Researcher: What is the target, and which nanobody do we start from?
The target sequence is: MIERYIDLFYKDDEKYNDLIVKQVKLPEVSTKELLEIFNTDDDDPDIIFVYKITVDQILEFKKHIDIDIDIDIDIDIYEYFLSCSSTE
The starting nanobody is: QVQLVESGGGLVQAGGSLRLSCAASGSIFSRNMMGWYRQAPGKERELVAAIYTPTGLTYYADSVKGRFTISRDNAKNTVYLQMNSLKPEDTAVYYCAAFDADYQEYYWGQGTQVTVSS

Computed backbone of the complex, before any changes:
Amino acid sequence: MIERYIDLFYKDDEKYNDLIVKQVKLPEVSTKELLEIFNTDDDDPDIIFVYKITVDQILEFKKHIDIDIDIDIDIDIYEYFLSCSSTE
Amino acid sequence: QVQLVESGGGLVQAGGSLRLSCAASGSIFSRNMMGWYRQAPGKERELVAAIYTPTGLTYYADSVKGRFTISRDNAKNTVYLQMNSLKPEDTAVYYCAAFDADYQEYYWGQGTQVTVSS
Repeated sequence: MIERYIDLFYKDDEKYNDLIVKQVKLPEVSTKELLEIFNTDDDDPDIIFVYKITVDQILEFKKHIDIDIDIDIDIDIYEYFLSCSSTE
Repeated sequence: QVQLVESGGGLVQAGGSLRLSCAASGSIFSRNMMGWYRQAPGKERELVAAIYTPTGLTYYADSVKGRFTISRDNAKNTVYLQMNSLKPEDTAVYYCAAFDADYQEYYWGQGTQVTVSS
């Protein structure tokens, strides 16, 4: 099983690039639904790798899922990435 | 100019263990995914295991779960794959890969042969 996250990092902090600010767990969604919203690499069909994403994509995703996820939106402070982990 | 250098491959009997290493030289952006692909002759390349550098989150293909463990040393930009309970089906060229999440670019090693005899 794959769990999906939106990761927040500080935008212009080179020293803190390795330090995640927050990881927001997403509800279960299909790979097809993710492909409709996010730009991913064709060589990664299961969307296992980490992708930089935009606020517009986050807002579109929130409309799609009918579940209100609590994510701090501030493009002056944060950069956003889609990530995952495998579970047992 | 990122260069990935694999080591640790070889010939091993079924049930044995090997540890692969992948050292990255040059600049890799901090938000990266490093991992291992493998390709057997006549087969498509498959993702085996990956680790997300900032968090240590891992991914494993179902065929290797419980047998392989990926780990990293961020100070050395080095990723390891501990392969236990090896099976003949694990025989392949193993490629280290890095994915730069900021630019969506792949970097590939030259590959290291792992051969598991029955």

Modeller: The target is a DUF7683 domain-containing protein from an uncultured Campylobacterales bacterium; the sequence may be one domain of it. Numbering is sequential along each chain, so nanobody positions do not follow an antibody scheme. Structures and binding effects here are all estimates from computed models, and no experiment has tested them.

Researcher: What does the target's site look like, and how does the starting nanobody meet it?

Modeller: The site combines strands and loops. Target F9, I48, F49, V50, Y51 and F81 offer greasy or aromatic surface. Around them lie many acids, including D7, D18, D41, D43, D44 and E79, with K52 as a basic exception. In the starting model, the nanobody's R31 in CDR1 rests on target F9 and F81 and forms a salt bridge with E79. M33, Y37 and L47 gather around target F49. In CDR2, Y52 hydrogen-bonds to target D7, while Y59 lies on I48. In CDR3, F99 touches target F49 and Y51, and Y106 covers F49 beside D41 and D43.

Researcher: The first mutant combines R31->S in CDR1 with F99->G and Y106->R in CDR3. How does it fare?

Modeller: It ranks far lower than the starting design, which remains the parent. R31 gives up its charge, F99 its whole side chain, and Y106 its aromatic ring. The model settles on no reliable placement for the new residues, so their contacts can't be described. Losing the positive partner of target E79 may contribute, but three substitutions together leave the blame unassigned.

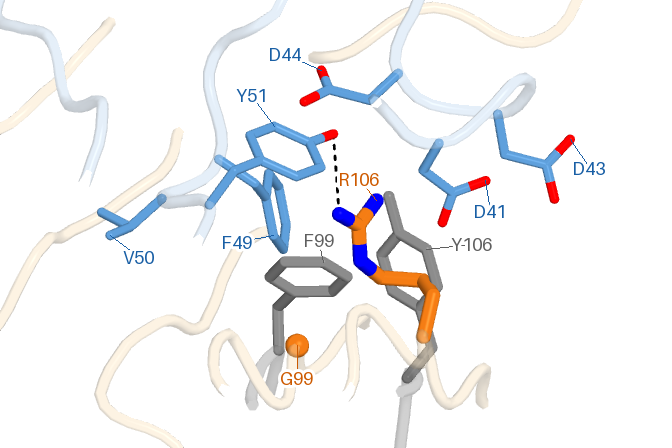
Y106->R and F99->G near target D41, D43, D44, F49, V50 and Y51, with old side chains in gray, new ones in orange and target residues in blue. The close-ups each come from a single predicted structure, whose polar contacts are dashed; some don't hold up in repeat predictions, and the text doesn't count them.

Researcher: Next, Y52->D alone, in CDR2. What happens?

Modeller: This substitution is predicted to be deleterious, and the parent is unchanged. Y52 hydrogen-bonds to target D7 and lies against V50 and S83. The modelled position of D52 is too uncertain to read contacts from. A likely reason is charge: aspartate brings a second negative group towards target D7, where tyrosine offers a neutral, polar ring.

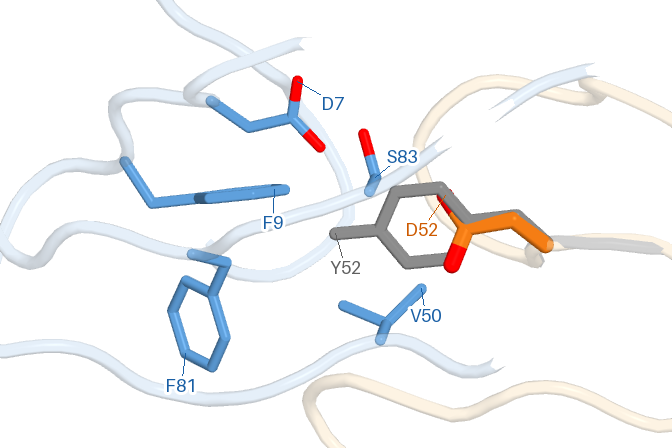
Y52->D laid onto the earlier design's pose, with target D7, F9, V50, F81 and S83.

Researcher: And A101->W, a much larger side chain in CDR3?

Modeller: It is predicted to be neutral, so the parent keeps A101. Alanine touches target V50 and F81; tryptophan keeps both and adds Y51 and K52. Elsewhere, R31 gains hydrogen bonds to the backbone of target Y10 and N17, but L47 loses I48, L57 loses Y5, and T58 loses its backbone pairing with S86. These losses may offset the extra surface.

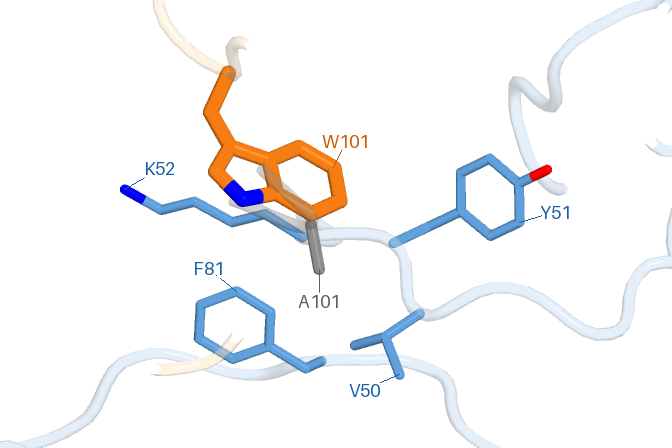
A101->W, with the old binder laid onto the new pose, near target V50, Y51, K52 and F81.

Researcher: The following mutant joins S30->E and R31->M in CDR1 with T58->H in CDR2. Does affinity change?

Modeller: It is expected to reduce affinity, and the parent stands. Before the change, S30 sits by target N17 and D18, R31 pairs with E79, and T58 uses its backbone to hydrogen-bond with S86. No dependable pose emerges for the three replacements. Methionine cannot replace arginine's charge opposite E79, which is one plausible cause, though the effects aren't separated.

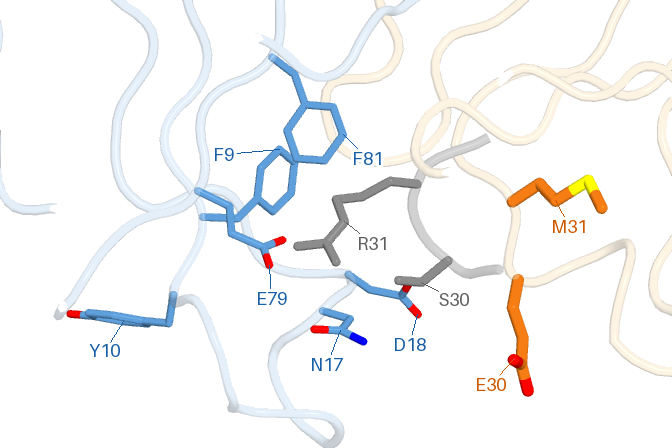
R31->M and S30->E laid onto the earlier design's pose, with target F9, Y10, N17, D18, E79 and F81.

Researcher: Now a small change in CDR3: Y106->F, by itself.

Modeller: This one is predicted to be beneficial, and F106 enters the parent. The ring still covers target F49 beside D41 and D43, and now reaches D44 too. Y37 gains a hydrogen bond to the backbone of target D43, and R31 gains one to that of N17. Phenylalanine lacks tyrosine's hydroxyl, so a fully nonpolar ring may suit F49 better.

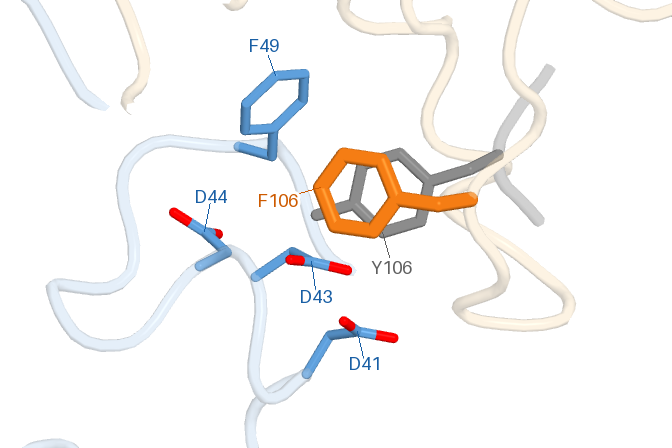
Y106->F near target D41, D43, D44 and F49.

Researcher: On that parent, what do R31->K, F99->M and A101->W do together?

Modeller: The mutant ranks about level with the parent, so none of the three is kept. K31 preserves the salt bridge with target E79 and the contact with F9, but loses N17. M99 keeps only Y51 from F99's wider set of contacts. W101 still touches K52 and F81, yet gives up the backbone pairing A101 makes with K52. Keeping a positive charge at 31 may help limit the damage, although the combination can't prove it.

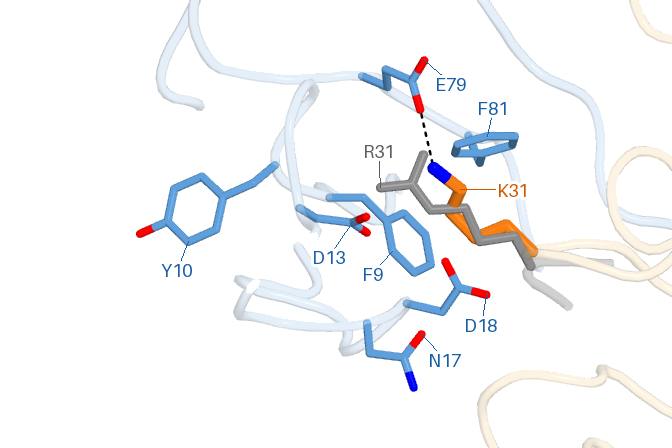
R31->K near target F9, Y10, D13, N17, D18, E79 and F81.

Researcher: What about S30->M in CDR1 with L57->V and Y59->A in CDR2?

Modeller: Together they are predicted to destabilize the complex strongly, and the parent is retained. S30 hydrogen-bonds to target D18, L57 covers Y5 and S85, and Y59 lies on I48 and S86. The new side chains have no trustworthy placement. Alanine is far smaller than tyrosine, so lost cover over I48 is a reasonable suspicion, but no single substitution is isolated.

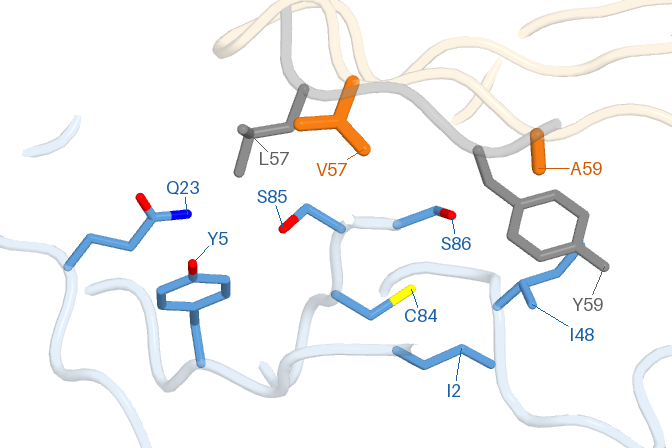
L57->V and Y59->A near target I2, Y5, Q23, I48, C84, S85 and S86.

Researcher: And T55->I in CDR2 with D100->N in CDR3?

Modeller: This pair is expected to reduce affinity by a large margin; both positions revert to the parent's residues. Oddly, I55 rests on target I20 just as T55 does, and residue 100 has no lasting target contact in either form. R31 loses its hydrogen bond to the backbone of target N17, and M33 and F99 both lose V50. Those modest shifts don't fully explain so large a drop.

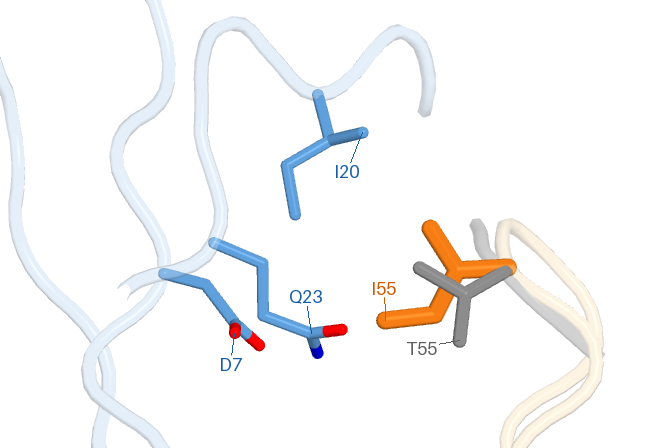
T55->I near target D7, I20 and Q23.

Researcher: Let's take Q104->N alone, in CDR3.

Modeller: It ranks lower, so Q104 stays in the parent. Glutamine lies against target Y51, whereas asparagine has only a marginal contact with D41. Y52 also loses F9, and Y59 and Y60 lose their contacts with S86. On this parent, the shorter side chain probably covers too little of the target.

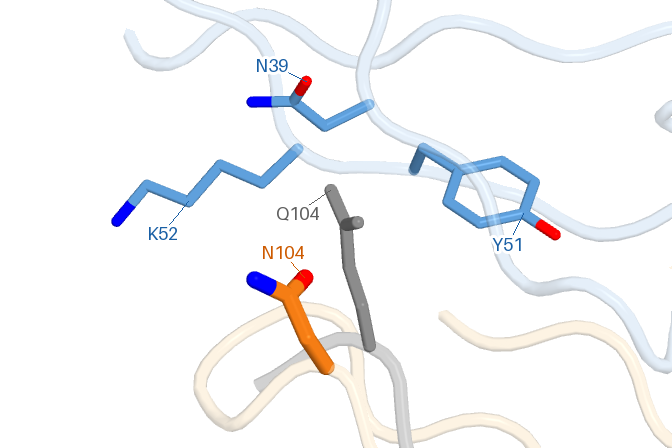
Q104->N near target N39, Y51 and K52.

Researcher: Next, R31->S in CDR1 with D102->N and F106->Y in CDR3.

Modeller: The mutant is predicted to be strongly deleterious, and the parent is untouched. R31 here bonds with target N17 and pairs with E79, D102 forms a salt bridge with K52, and F106 covers F49 among the acids. None of the replacements has a pose worth interpreting. Serine and asparagine are both uncharged, so two salt bridges are likely lost, but the share due to each substitution is unknown.

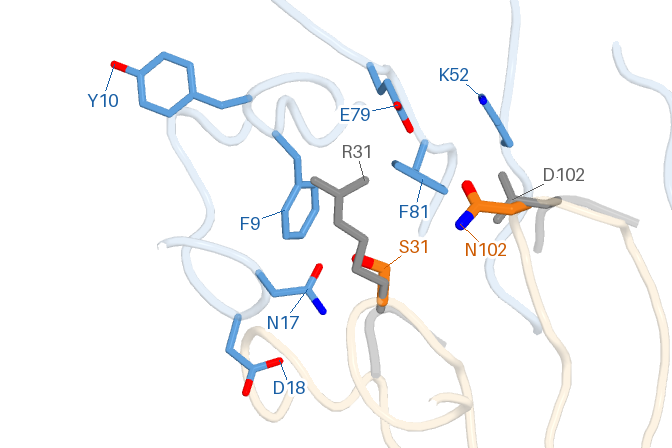
R31->S and D102->N near target F9, Y10, N17, D18, K52, E79 and F81.

Researcher: What if L57->N in CDR2 is combined with A101->P and Q104->N in CDR3?

Modeller: This mutant ranks higher, and the new parent carries N57, P101 and N104. N57 keeps target S85 but drops Y5. P101 holds Y51 and F81 and gains contact with K52, while losing V50 and the backbone pairing. N104 again has little beyond a slight touch on D41. The contacts alone don't account for the gain. Since Q104->N is unfavorable alone on the previous parent, its partners or the combination may matter more.

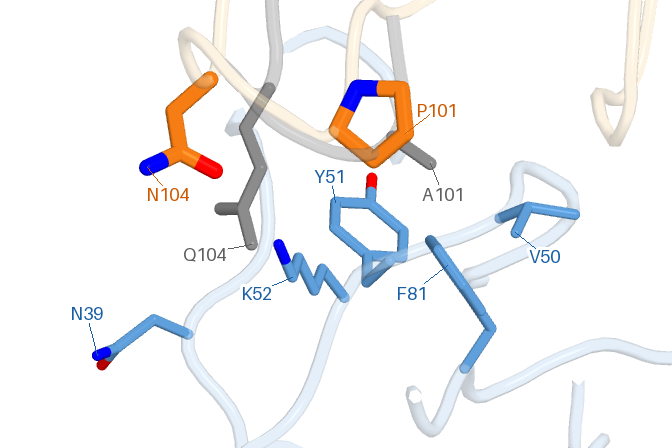
A101->P and Q104->N near target N39, V50, Y51, K52 and F81.

Researcher: On this parent, how do T55->N and F106->Y behave?

Modeller: They are predicted to be markedly deleterious as a pair, so T55 and F106 remain. N55 sits on target I20, where T55 has only a light contact with I20 and Q23. Y106 keeps D41, D43 and F49 but loses D44. Restoring the hydroxyl at 106 may hurt, in line with the gain from Y106->F alone, but the part played by N55 is unresolved.

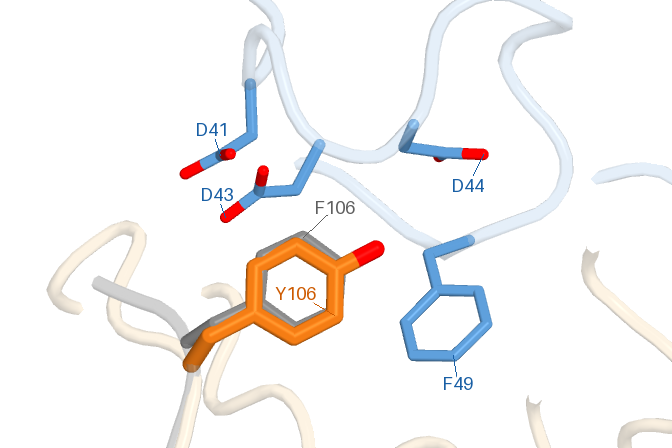
F106->Y near target D41, D43, D44 and F49.

Researcher: S30->K alone puts a positive charge in CDR1, near target D18. Does that help?

Modeller: No: it is expected to reduce affinity greatly, and S30 is kept. Serine's hydrogen bond to target D18 gives way to simple contact, with no salt bridge in the model. R31 loses its contacts with N17, and the framework's R45 loses a salt bridge with D43. A nearby opposite charge evidently isn't enough here; the disturbed arginine contacts may be part of the cost.

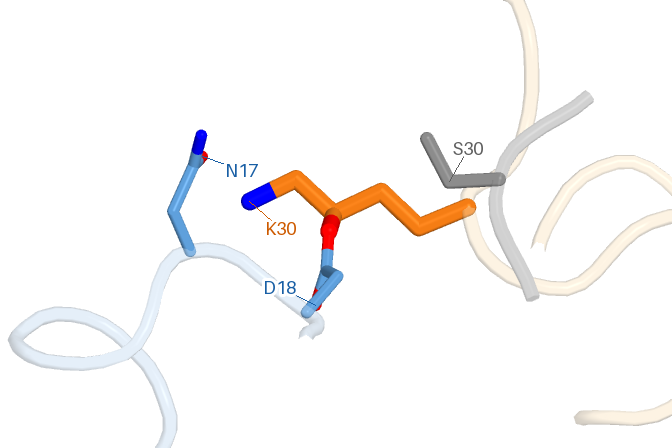
S30->K near target N17 and D18.

Researcher: Then M33->T in CDR1 with F99->G in CDR3, both trading bulk for something smaller?

Modeller: The pair is predicted to stabilize the complex, and T33 and G99 join the parent. M33 rests on target I48 and F49; T33 keeps F49 and hydrogen-bonds to the backbone of V50. F99 touches D41, F49 and Y51, while G99 retains only a trace of F49. Threonine's polar group may repay some lost greasy contact. Which substitution drives the gain is unclear, but F99's bulk appears dispensable in this setting.

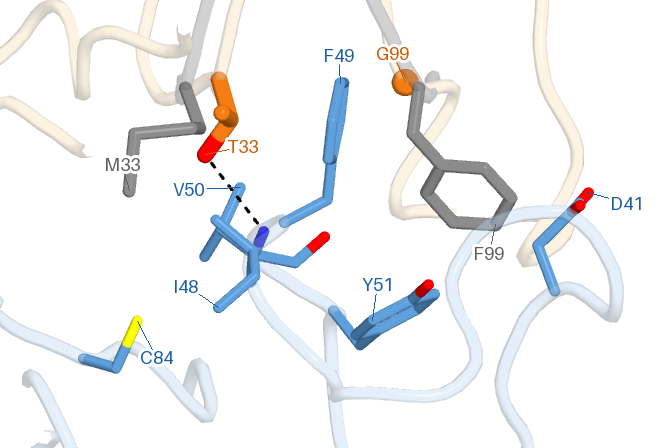
M33->T and F99->G near target D41, I48, F49, V50, Y51 and C84.

Researcher: Now G35->M in CDR1 and N104->R in CDR3.

Modeller: That mutant ranks far lower, leaving G35 and N104 in place. M35 settles on target F49, which G35 only grazes. R104 keeps N104's hydrogen bond to the backbone of N39 and its contact with Y51, and adds a bond to the backbone of F38. Yet T33 loses both F49 and its V50 bond, and Y37 loses its bond to D43. Added bulk at 35 may crowd these neighbors, though R104 can't be ruled out as a cause.

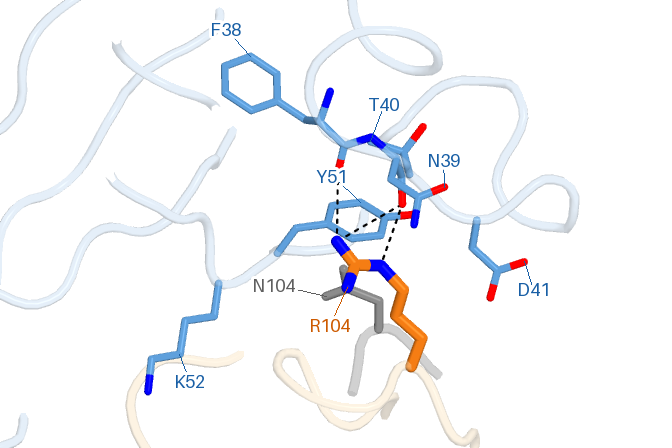
N104->R near target F38, N39, T40, D41, Y51 and K52.

Researcher: And F29->S and S30->L in CDR1 with D102->Y in CDR3?

Modeller: The trio is predicted to be beneficial, so S29, L30 and Y102 enter the parent. Position 29 has no lasting target contact before or after. L30 exchanges serine's hydrogen bond to target N17 for contact with Y16 and D18. D102 gives up its salt bridge with K52, but Y102 covers K52, E79 and F81 and hydrogen-bonds to E79. Replacing a negative side chain with a neutral aromatic one beside E79 is a plausible benefit, not an isolated one.

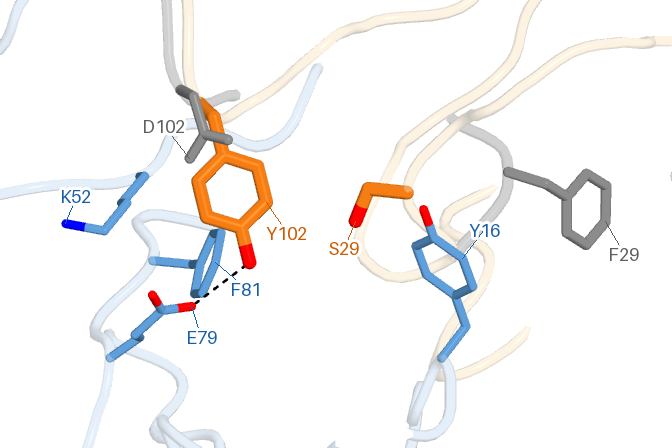
D102->Y and F29->S near target Y16, K52, E79 and F81.

Researcher: Which design is best overall?

Modeller: This last mutant is, and it ranks far higher than the starting design. It carries S29, L30, T33, N57, G99, P101, Y102, N104 and F106.
The final sequence is: QVQLVESGGGLVQAGGSLRLSCAASGSISLRNTMGWYRQAPGKERELVAAIYTPTGNTYYADSVKGRFTISRDNAKNTVYLQMNSLKPEDTAVYYCAAGDPYYNEFYWGQGTQVTVSS

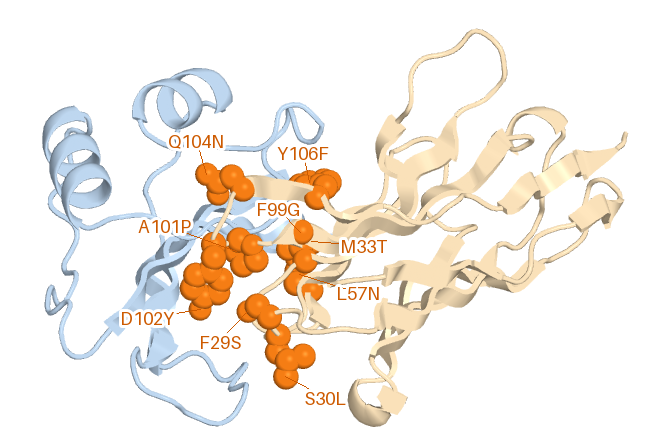
The whole final complex, with the target in pale blue, the binder in pale orange, and side chains that differ from the start as orange spheres.

Researcher: So what does this target want from a binder?

Modeller: The predictions favor a positive side chain at 31, facing target E79 between F9 and F81. Arginine stays throughout; lysine is tolerated in a neutral combination, while serine and methionine appear only in losing ones. At 52, a neutral aromatic that can hydrogen-bond to D7 is favored over aspartate. At 106, phenylalanine over F49 has the clearest support, because Y106->F improves the ranking alone.

Other lessons are less certain. Y102 covers F81 and bonds to E79, T33 bonds to the V50 backbone, and N57 bonds to S85, but each arrives with other substitutions. Y59 lies over I2 and I48 and is best left large, though alanine is tried only in company. P101 belongs to a winning combination, while tryptophan there brings no gain. N104 depends on context: unfavorable alone, yet part of a better design later, where it contacts N39 and Y51. Position 30 is sensitive: lysine fails alone, glutamate and methionine fail in combinations, and leucine succeeds in one, so no simple rule fits.

What to avoid is an acid near D7, loss of the positive charge facing E79, and polar replacements for F106. Bulk at 35 and changes at 55 also look risky, although neither is tested alone. More contact isn't automatically better: W101 adds surface without improving the ranking, while G99 sheds it within a design that ranks higher.